Student: The target is an Hpt domain-containing protein from a Xanthomonadales bacterium.

Target sequence: MTRLSSEAQAQQARLQQKYFDSLPAKRASLAGDWERVQSSDWSDAALAALKAGVHRLAGSAGSYGFDQLGEAAAQLESSLRSGSGAAGFRELIGRQVRELQQALDDGESMACLPRTSKHR

Starting nanobody, numbered sequentially: QVQLVESGGGLVQAGGSLRLSCAASGSIDGVLRAGWYRQAPGKQRELVAAIYSNGILEYADSVKGRFTLSRDNAKNTVYLQMNSLKPEDTAVYYCNVVDDGAYWGQGTQVTVSS

Predicted starting complex, target first:
């Protein structure tokens, strides 16, 4: 097994910190997309915007060590892809948006913690 | 990885105007958020203005009506037009861009004299 060099480990930690610092913006963007879905009475345009933001989260979070966030985003993305014809669609999306919001909040609450390497 | 370079800061009298520029080393088209933070001596860094890819604009209450954020995707540049400047606007202003991660410039000093 090859371990990363100390320079590579430092680079990874810096990238994870930059992702961590981005979480408040991601939460605000999700909240805005969700507000537009509700206020537009679930228009196709608002759903497409929500799906795009969720897709970005699903594609990135796990690579930066935010597995719960990535999983919540992937679940919501899958539900959005299945389409609005399914029974209980709006209730499912609402619940999964709340779960994704919670995962973002959980990730952000770690902002007061020391750097990721502190308790190795 | 995106590098950000701020310019346009300086010393100005109260009531004056400044325009800050933030040049990005790569495309800012499609980034999640671009904007400006500021930090005054002895205070925490605070959001001043931001624009999101979904069209949301945020302004701090203290700057609404006086500051205008804009973006030129062709030049990969974010601007902050600051009018009716007050001494309490004195701070280091930081450009901030969020994509997968959050990226910061080194800051530009704005000093507003009474």
């Amino acid at each position: 097994m090859t371990r990363l060099s100390s320079e590579a480990q430092a680079q990874q930690a810096r990238l994870q910190q930059k992702y961590f610092d981005s979480l408040p913006a991601k939460r605000a963007s999700l909240a805005g997309d969700w507000e537009r879905v509700q206020s537009s009475d679930w228009s196709d345009a608002a759903l497409a915007a929500l799906k795009a933001g969720v897709h970005r989260l699903a594609g990135s979070a796990g690579s930066y060590g935010f597995d719960q966030l990535g999983e919540a985003a992937a679940q919501l993305e899958s539900s959005l892809r299945s389409g609005s014809g399914a029974a209980g669609f709006r209730e499912l999306i609402g619940r999964q948006v709340r779960e994704l919001q919670q995962a973002l909040d959980d990730g952000e609450s770690m902002a007061c913690l020391p750097r990721t390497s502190k308790h190795r | 990885q995106v590098q950000l370079v701020e310019s346009g800061g300086g010393l100005v009298q109260a009531g004056g105007s400044l325009r800050l520029s933030c040049a990005a080393s790569g495309s800012i088209d499609g980034v999640l958020r671009a904007g400006w933070y500021r930090q005054a001596p002895g205070k925490q860094r605070e959001l001043v203005a931001a624009i999101y890819s979904n069209g949301i604009l945020e302004y701090a209450d203290s700057v609404k009506g006086r500051f205008t954020l804009s973006r030129d995707n062709a030049k990969n540049t974010v601007y902050l037009q600051m009018n009716s400047l007050k001494p309490e606007d004195t701070a280091v202003y930081y450009c901030n861009v969020v994509d997968d991660g959050a990226y910061w410039g080194q800051g530009t000093q704005v000093t507003v004299s009474s």

Tutor: All structures and binding outcomes here are computed predictions, not measurements.

Student: Should I prioritize Leu32Phe + Asn54Asp when choosing binders to make?

Tutor: No, predicted binding falls sharply, leaving no reliable pose. In the starting binder, Leu32 in CDR1 rests against target Ala25, Lys26 and Ser29, while Asn54 in CDR2 hydrogen-bonds to target Ser29, Asp33 and Arg36. An aspartate might repel that Asp33, but either swap could be responsible.

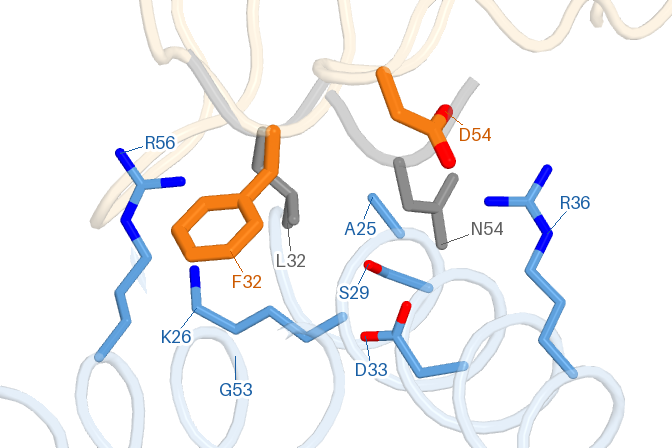
Leu32Phe + Asn54Asp overlaid on the earlier pose near target Lys26, Ser29 and Asp33, with old side chains gray, new ones orange and target residues blue. Each close-up shows one of several predicted models, with close polar atoms joined by dashes; a bond that most other predictions lack is treated as absent in the text.

Student: Does Gly30Lys + Asp100Glu make the binder stickier?

Tutor: No, it is predicted to be less sticky, and its placement is uncertain. The backbone of Gly30 hydrogen-bonds to target Arg56, which a lysine might repel. Asp100 in CDR3 makes backbone hydrogen bonds to target Ser22 and Lys26 and touches Tyr64; glutamate keeps the charge but may be too long.

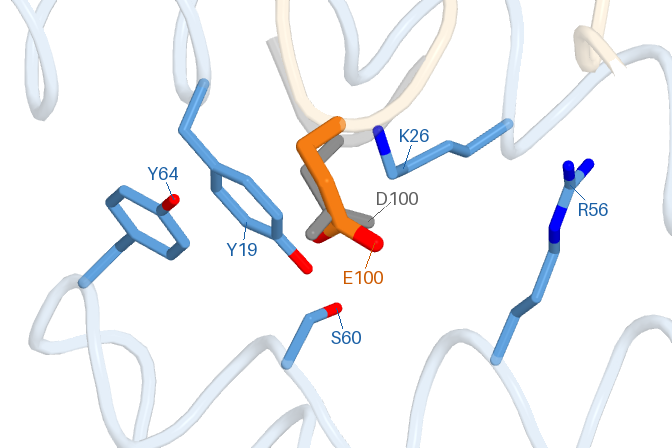
Asp100Glu near target Lys26, Arg56 and Tyr64.

Student: If the incumbent acquires Tyr52Met + Val98Ile, which way does binding move?

Tutor: Far downward, the model suggests, with no dependable pose. Tyr52 covers target Ala25, Ala28 and Ser29, and Val98 meets Ser22 and Ala25. Such small helix residues allow a close fit, which losing a flat ring or adding a carbon could spoil.

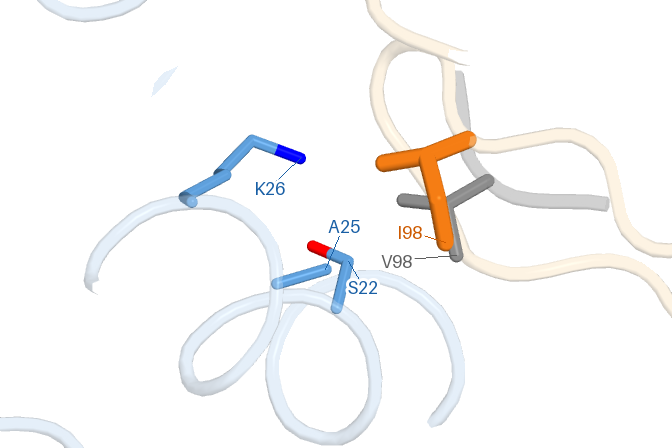
Val98Ile beside target Ser22, Ala25 and Lys26.

Student: Is Ala102Ile worth pursuing?

Tutor: No, it is predicted to bind much worse. Ala102 in CDR3 makes a backbone-to-backbone hydrogen bond with target Lys18 and touches Asp21 and Ser22. The variant has no trustworthy pose to show what goes amiss in this setting.

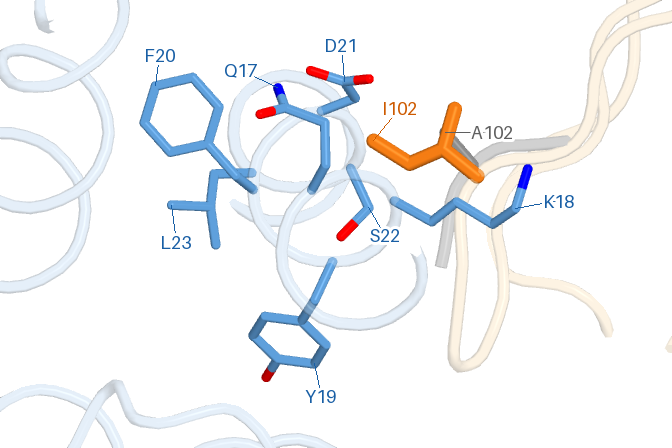
Ala102Ile overlaid on the earlier pose near target Lys18, Asp21 and Ser22.

Student: Should I prioritize Leu32Phe alone?

Tutor: No, computed binding falls. The ring is also hydrophobic, but larger and stiffer than the leucine against target Ala25, Lys26 and Ser29. Where it settles is unresolved.

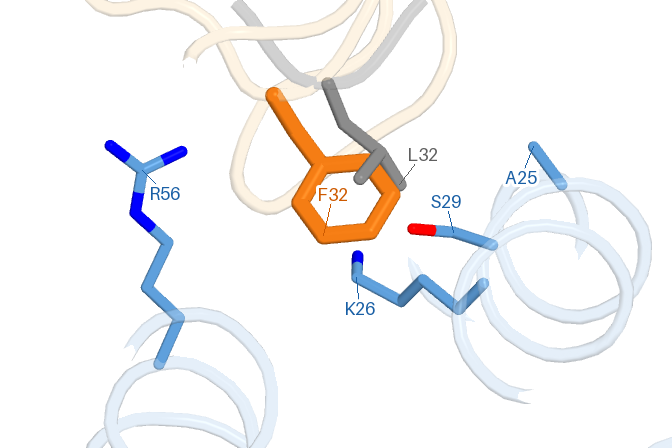
Leu32Phe near target Ala25, Lys26 and Ser29.

Student: Does Val31Thr + Asp100Gly make it stickier?

Tutor: No, far less sticky in the prediction, with no clear docking. Val31 only grazes target Arg56. Glycine at 100 removes a negative charge near target Lys26 and may loosen the backbone that bonds to it, though the two swaps cannot be separated.

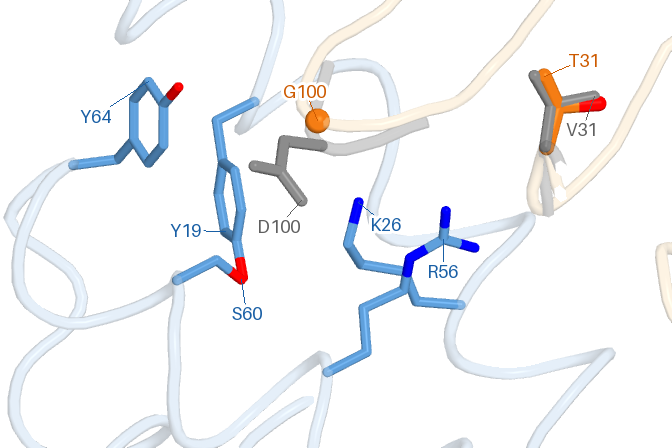
Val31Thr + Asp100Gly overlaid on the earlier pose near target Lys26, Arg56 and Tyr64.

Student: Which way would Val31Pro + Glu58Gly move binding?

Tutor: Downward, by the model, and the pose becomes doubtful. Val31 and Glu58 merely brush target Arg56 and Ala28, respectively, so contacts explain little. Proline and glycine might instead alter the loops' shapes.

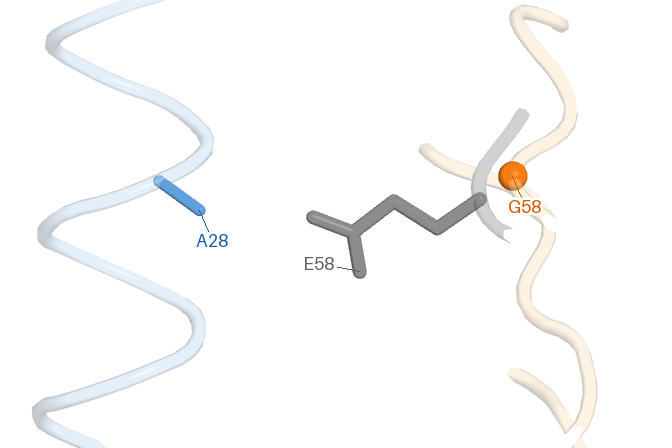
Glu58Gly overlaid on the earlier pose near target Ala28.

Student: Is Leu32Asp + Val98Ile worth pursuing?

Tutor: No, expected binding is much worse, without a credible pose. Both original residues pack against target Ala25. Aspartate puts a charge where leucine offered a nonpolar surface, which is probably costly, but the larger isoleucine may contribute.

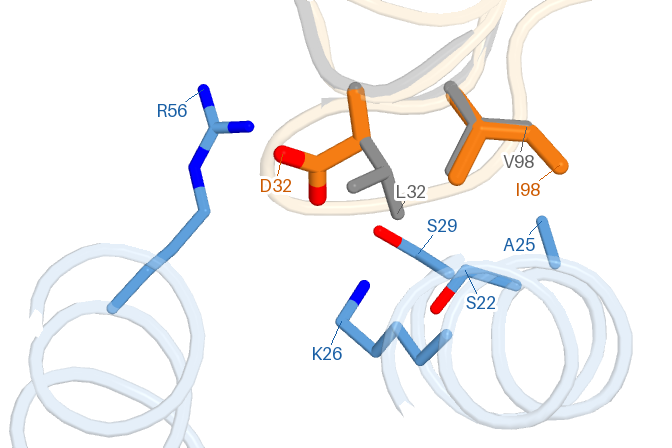
Leu32Asp + Val98Ile overlaid on the earlier pose near target Ser22, Ala25 and Ser29.

Student: Should I prioritize Asp100Ser + Tyr103Phe?

Tutor: No, predicted binding drops steeply and no placement is convincing. Serine gives up the charge near target Lys26, while phenylalanine removes the hydroxyl from a ring lying against target Lys18. Three replacements of Asp100 have now lost, though each had a companion swap.

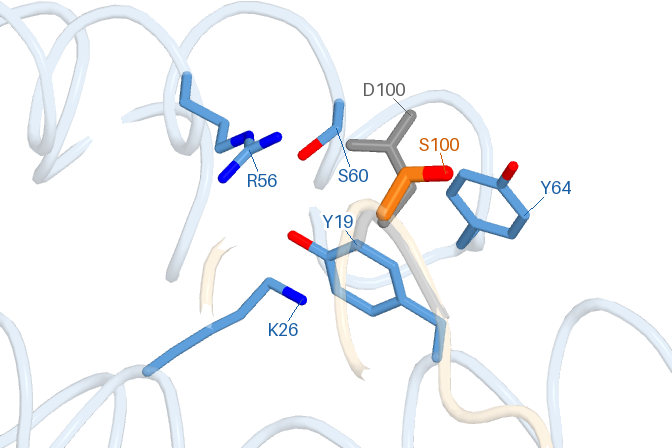
Asp100Ser overlaid on the earlier pose near target Lys26, Arg56 and Tyr64.

Student: Does Ile56Arg make it stickier?

Tutor: Yes, much stickier by prediction, so it becomes the incumbent. Ile56 in CDR2 simply leaned on target Gly32; the long, polar arginine hydrogen-bonds to the backbone of target Ala28, plausibly adding an anchor. Binder Leu32 also gains contact with the target's own Arg56, and Asp100 bonds to target Tyr64. Tyr52 loses target Ala25, and Asn54 loses its backbone bond to target Arg36.

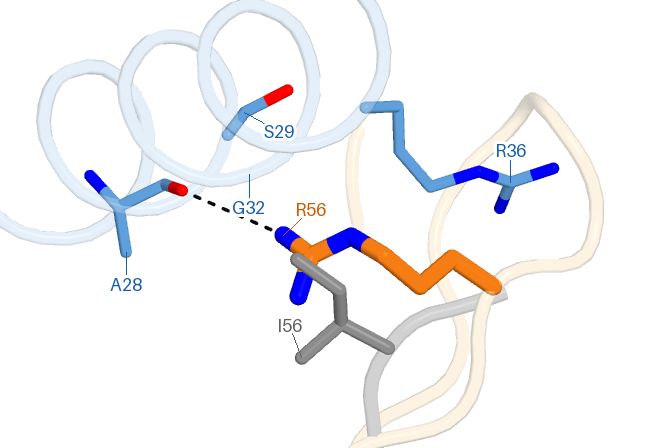
Ile56Arg near target Ala28, Gly32 and Arg36.

Student: If this incumbent acquires Leu32Phe, where does binding go?

Tutor: Far downward, according to the model. The ring keeps target Lys26, Ser29 and Arg56 and reaches Leu57, but leaves Ala25, and binder Asp100 loses its bond to target Tyr64. Those modest changes do not fully explain so large a drop.

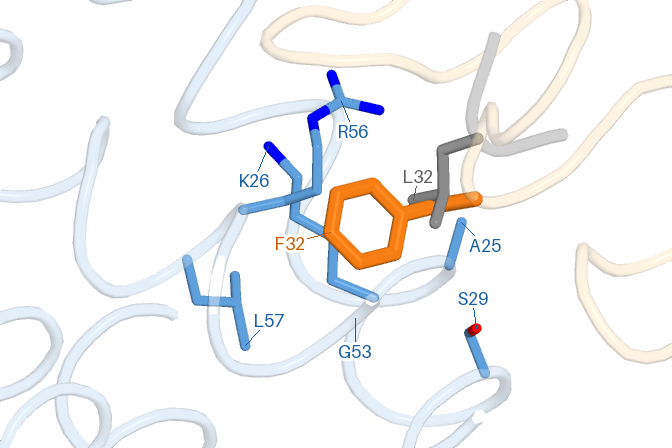
Leu32Phe among target Ala25, Lys26, Arg56 and Leu57.

Student: Is Gly101Leu + Ala102Ile worth pursuing?

Tutor: Yes, it is predicted to bind far better, and both swaps carry forward. Gly101 hardly reached the target, whereas leucine nestles against its Leu15, Lys18, Tyr19 and Tyr64. Ile102 keeps alanine's contacts and adds packing on target Lys18, while Asp100 loses touch with target Tyr64. Covering that largely hydrophobic patch probably helps. Ala102Ile lost alone, but in an earlier background, so neither swap gets sole credit.

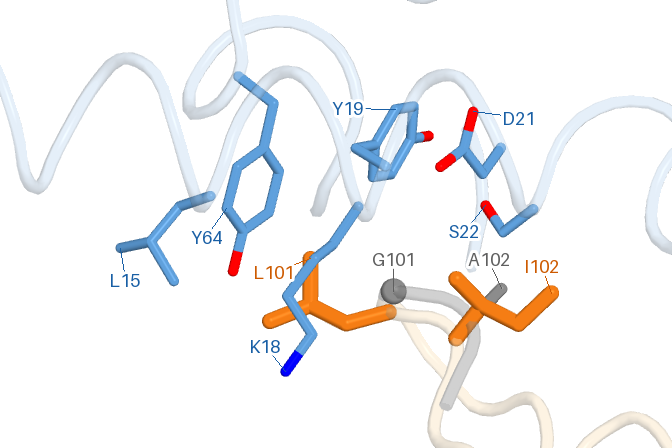
Gly101Leu + Ala102Ile against target Leu15, Lys18, Tyr19 and Tyr64.

Student: Should I prioritize Leu32Gly?

Tutor: No, computed binding falls a long way and the pose is unreliable. Glycine has no side chain to set against target Ala25, Lys26 and Ser29, so it probably leaves a gap.

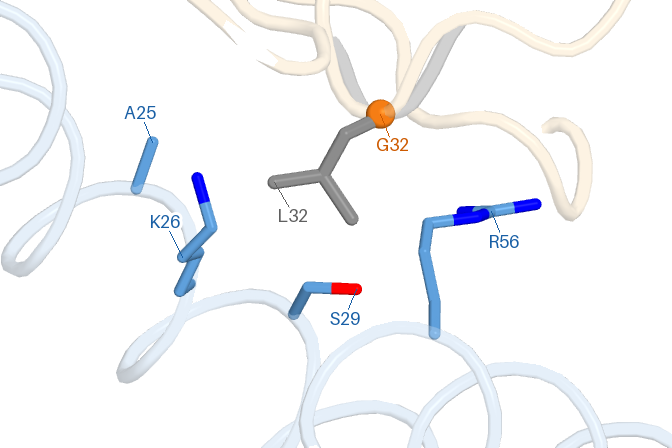
Leu32Gly overlaid on the earlier pose near target Ala25, Lys26 and Ser29.

Student: Does Leu32Phe + Arg56Gln make it stickier?

Tutor: Yes, stickier in the prediction, making this the incumbent. Phe32 trades target Ala25 for Gly53, Arg56 and Leu57, keeping Lys26 and Ser29. Binder Gln56 gives up the bond to target Ala28 and only skims Gly32. Elsewhere, Asn54 regains its backbone bond to target Arg36, Val98 meets target Lys26, and Asp99 forms a salt bridge with target Arg56. Backbone bonds from Asp99 to target Lys26 and Asp100 to target Ser22 disappear.

Leu32Phe lost twice alone, so the ring's value seems to depend on its surroundings. Glutamine or the altered CDR3 may let it settle, but no candidate separates these possibilities.

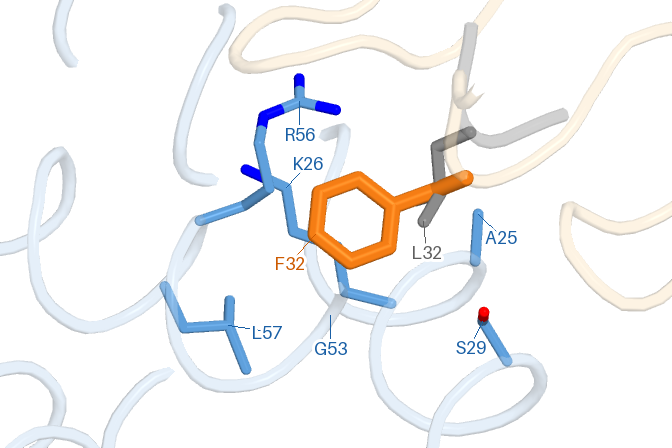
Leu32Phe among target Lys26, Ser29, Gly53, Arg56 and Leu57.

Student: Which way would Phe32Lys + Arg33Tyr move binding?

Tutor: Steeply downward, the model indicates, with no settled pose. Lysine replaces the packed ring with a positive charge between target Lys26 and Arg56, where repulsion is plausible. Tyrosine also replaces the CDR1 arginine that rests on target Ala25, so either could matter.

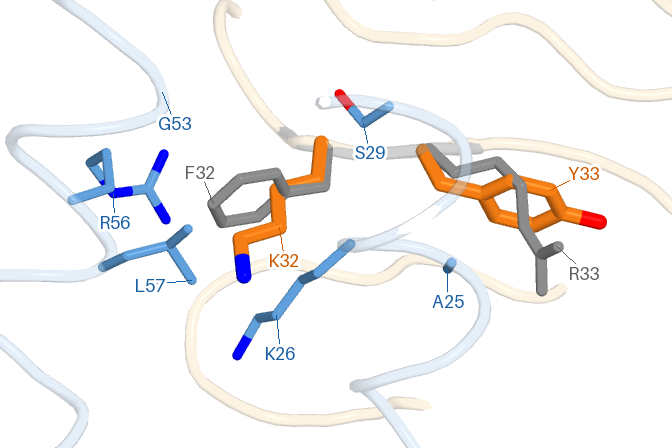
Phe32Lys + Arg33Tyr overlaid on the earlier pose near target Ala25, Lys26 and Arg56.

Student: Is Leu101Arg + Tyr103Asp worth pursuing?

Tutor: No, it is expected to bind far worse and cannot be placed with confidence. Leu101 packs against target Lys18, Tyr19 and Tyr64, and Tyr103 against Lys18. Two charged replacements probably sacrifice that packing, even though aspartate could attract the lysine.

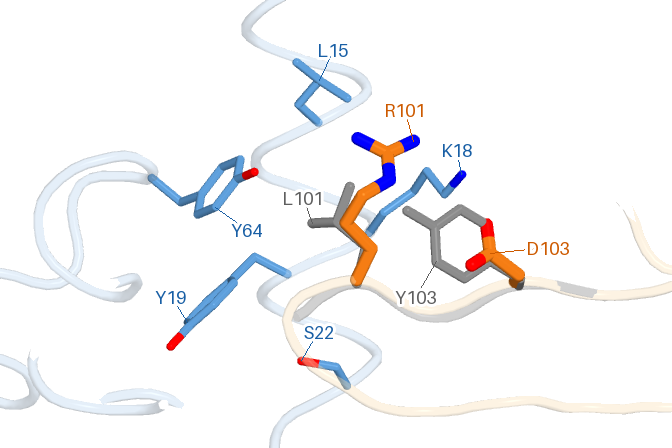
Leu101Arg + Tyr103Asp overlaid on the earlier pose near target Lys18, Tyr19 and Tyr64.

Student: Should I prioritize Arg33Gly?

Tutor: No, predicted binding plunges. The binder shifts, and instead of packing on target Ala25, its position 33 just grazes target Ala87 and Gly88. Phe32 loses target Gly53, Tyr52 loses target Ser29, and Asn54 loses its bond to target Asp33. The arginine may help hold the whole arrangement in place.

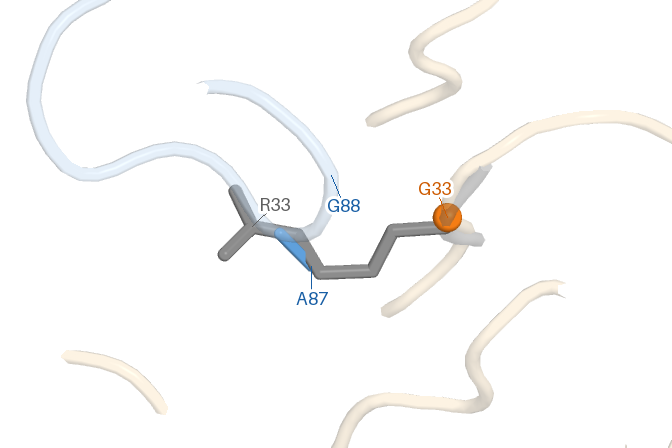
Arg33Gly, with the old binder overlaid on the new pose, near target Ala87 and Gly88.

Student: Does Arg33Lys make it stickier?

Tutor: No, much less sticky by prediction, with no reliable pose. Lysine keeps the positive charge, so charge alone seems insufficient. Arginine's reach or flat guanidinium group may matter, though its contact with target Ala25 does not explain such sensitivity.

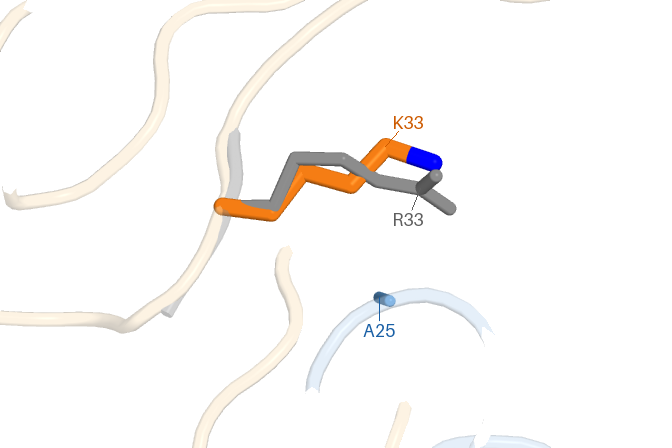
Arg33Lys overlaid on the earlier pose near target Ala25.

Student: Which design comes out best, and what does this target want?

Tutor: The best carries Leu32Phe + Ile56Gln + Gly101Leu + Ala102Ile relative to the start. It is predicted to bind far better, with a confidently modelled interface.

Final sequence: QVQLVESGGGLVQAGGSLRLSCAASGSIDGVFRAGWYRQAPGKQRELVAAIYSNGQLEYADSVKGRFTLSRDNAKNTVYLQMNSLKPEDTAVYYCNVVDDLIYWGQGTQVTVSS

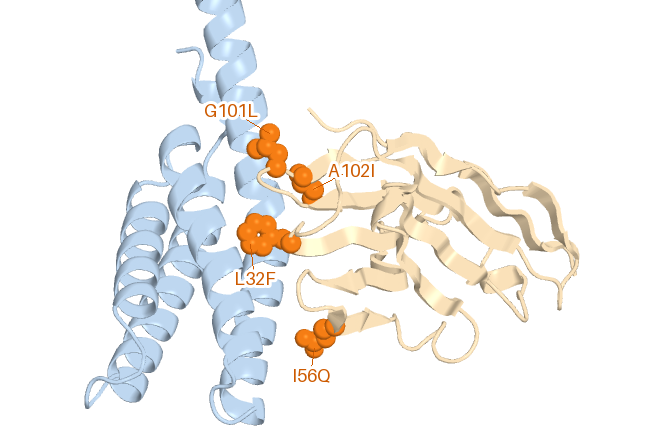
The final complex, with the target pale blue, the binder pale orange and side chains that differ from the start as orange spheres.

The predictions favor hydrophobic cover of the target's helical face. Binder Leu101 and Ile102, adopted together, join Tyr103 around target Lys18, with the leucine also reaching Tyr19 and Tyr64. Binder position 32 needs a sizable nonpolar side chain by target Lys26 and Ser29: leucine, or phenylalanine in the company of Gln56 and the altered CDR3. At binder position 56, arginine beats isoleucine, while glutamine succeeds alongside Phe32.

They also favor keeping binder Arg33, Tyr52 and Val98 against the helix running through target Ala25, Asn54 bonded to target Asp33 and Arg36, and the acidic Asp99 and Asp100 paired with target Arg56. Apart from Arg33, that advice rests on contacts and combined swaps.

They argue against glycine at binder position 32, replacing Arg33 even with lysine and, less certainly, charges at 32, 101 and 103. They also warn against assuming that a swap behaves the same in every background.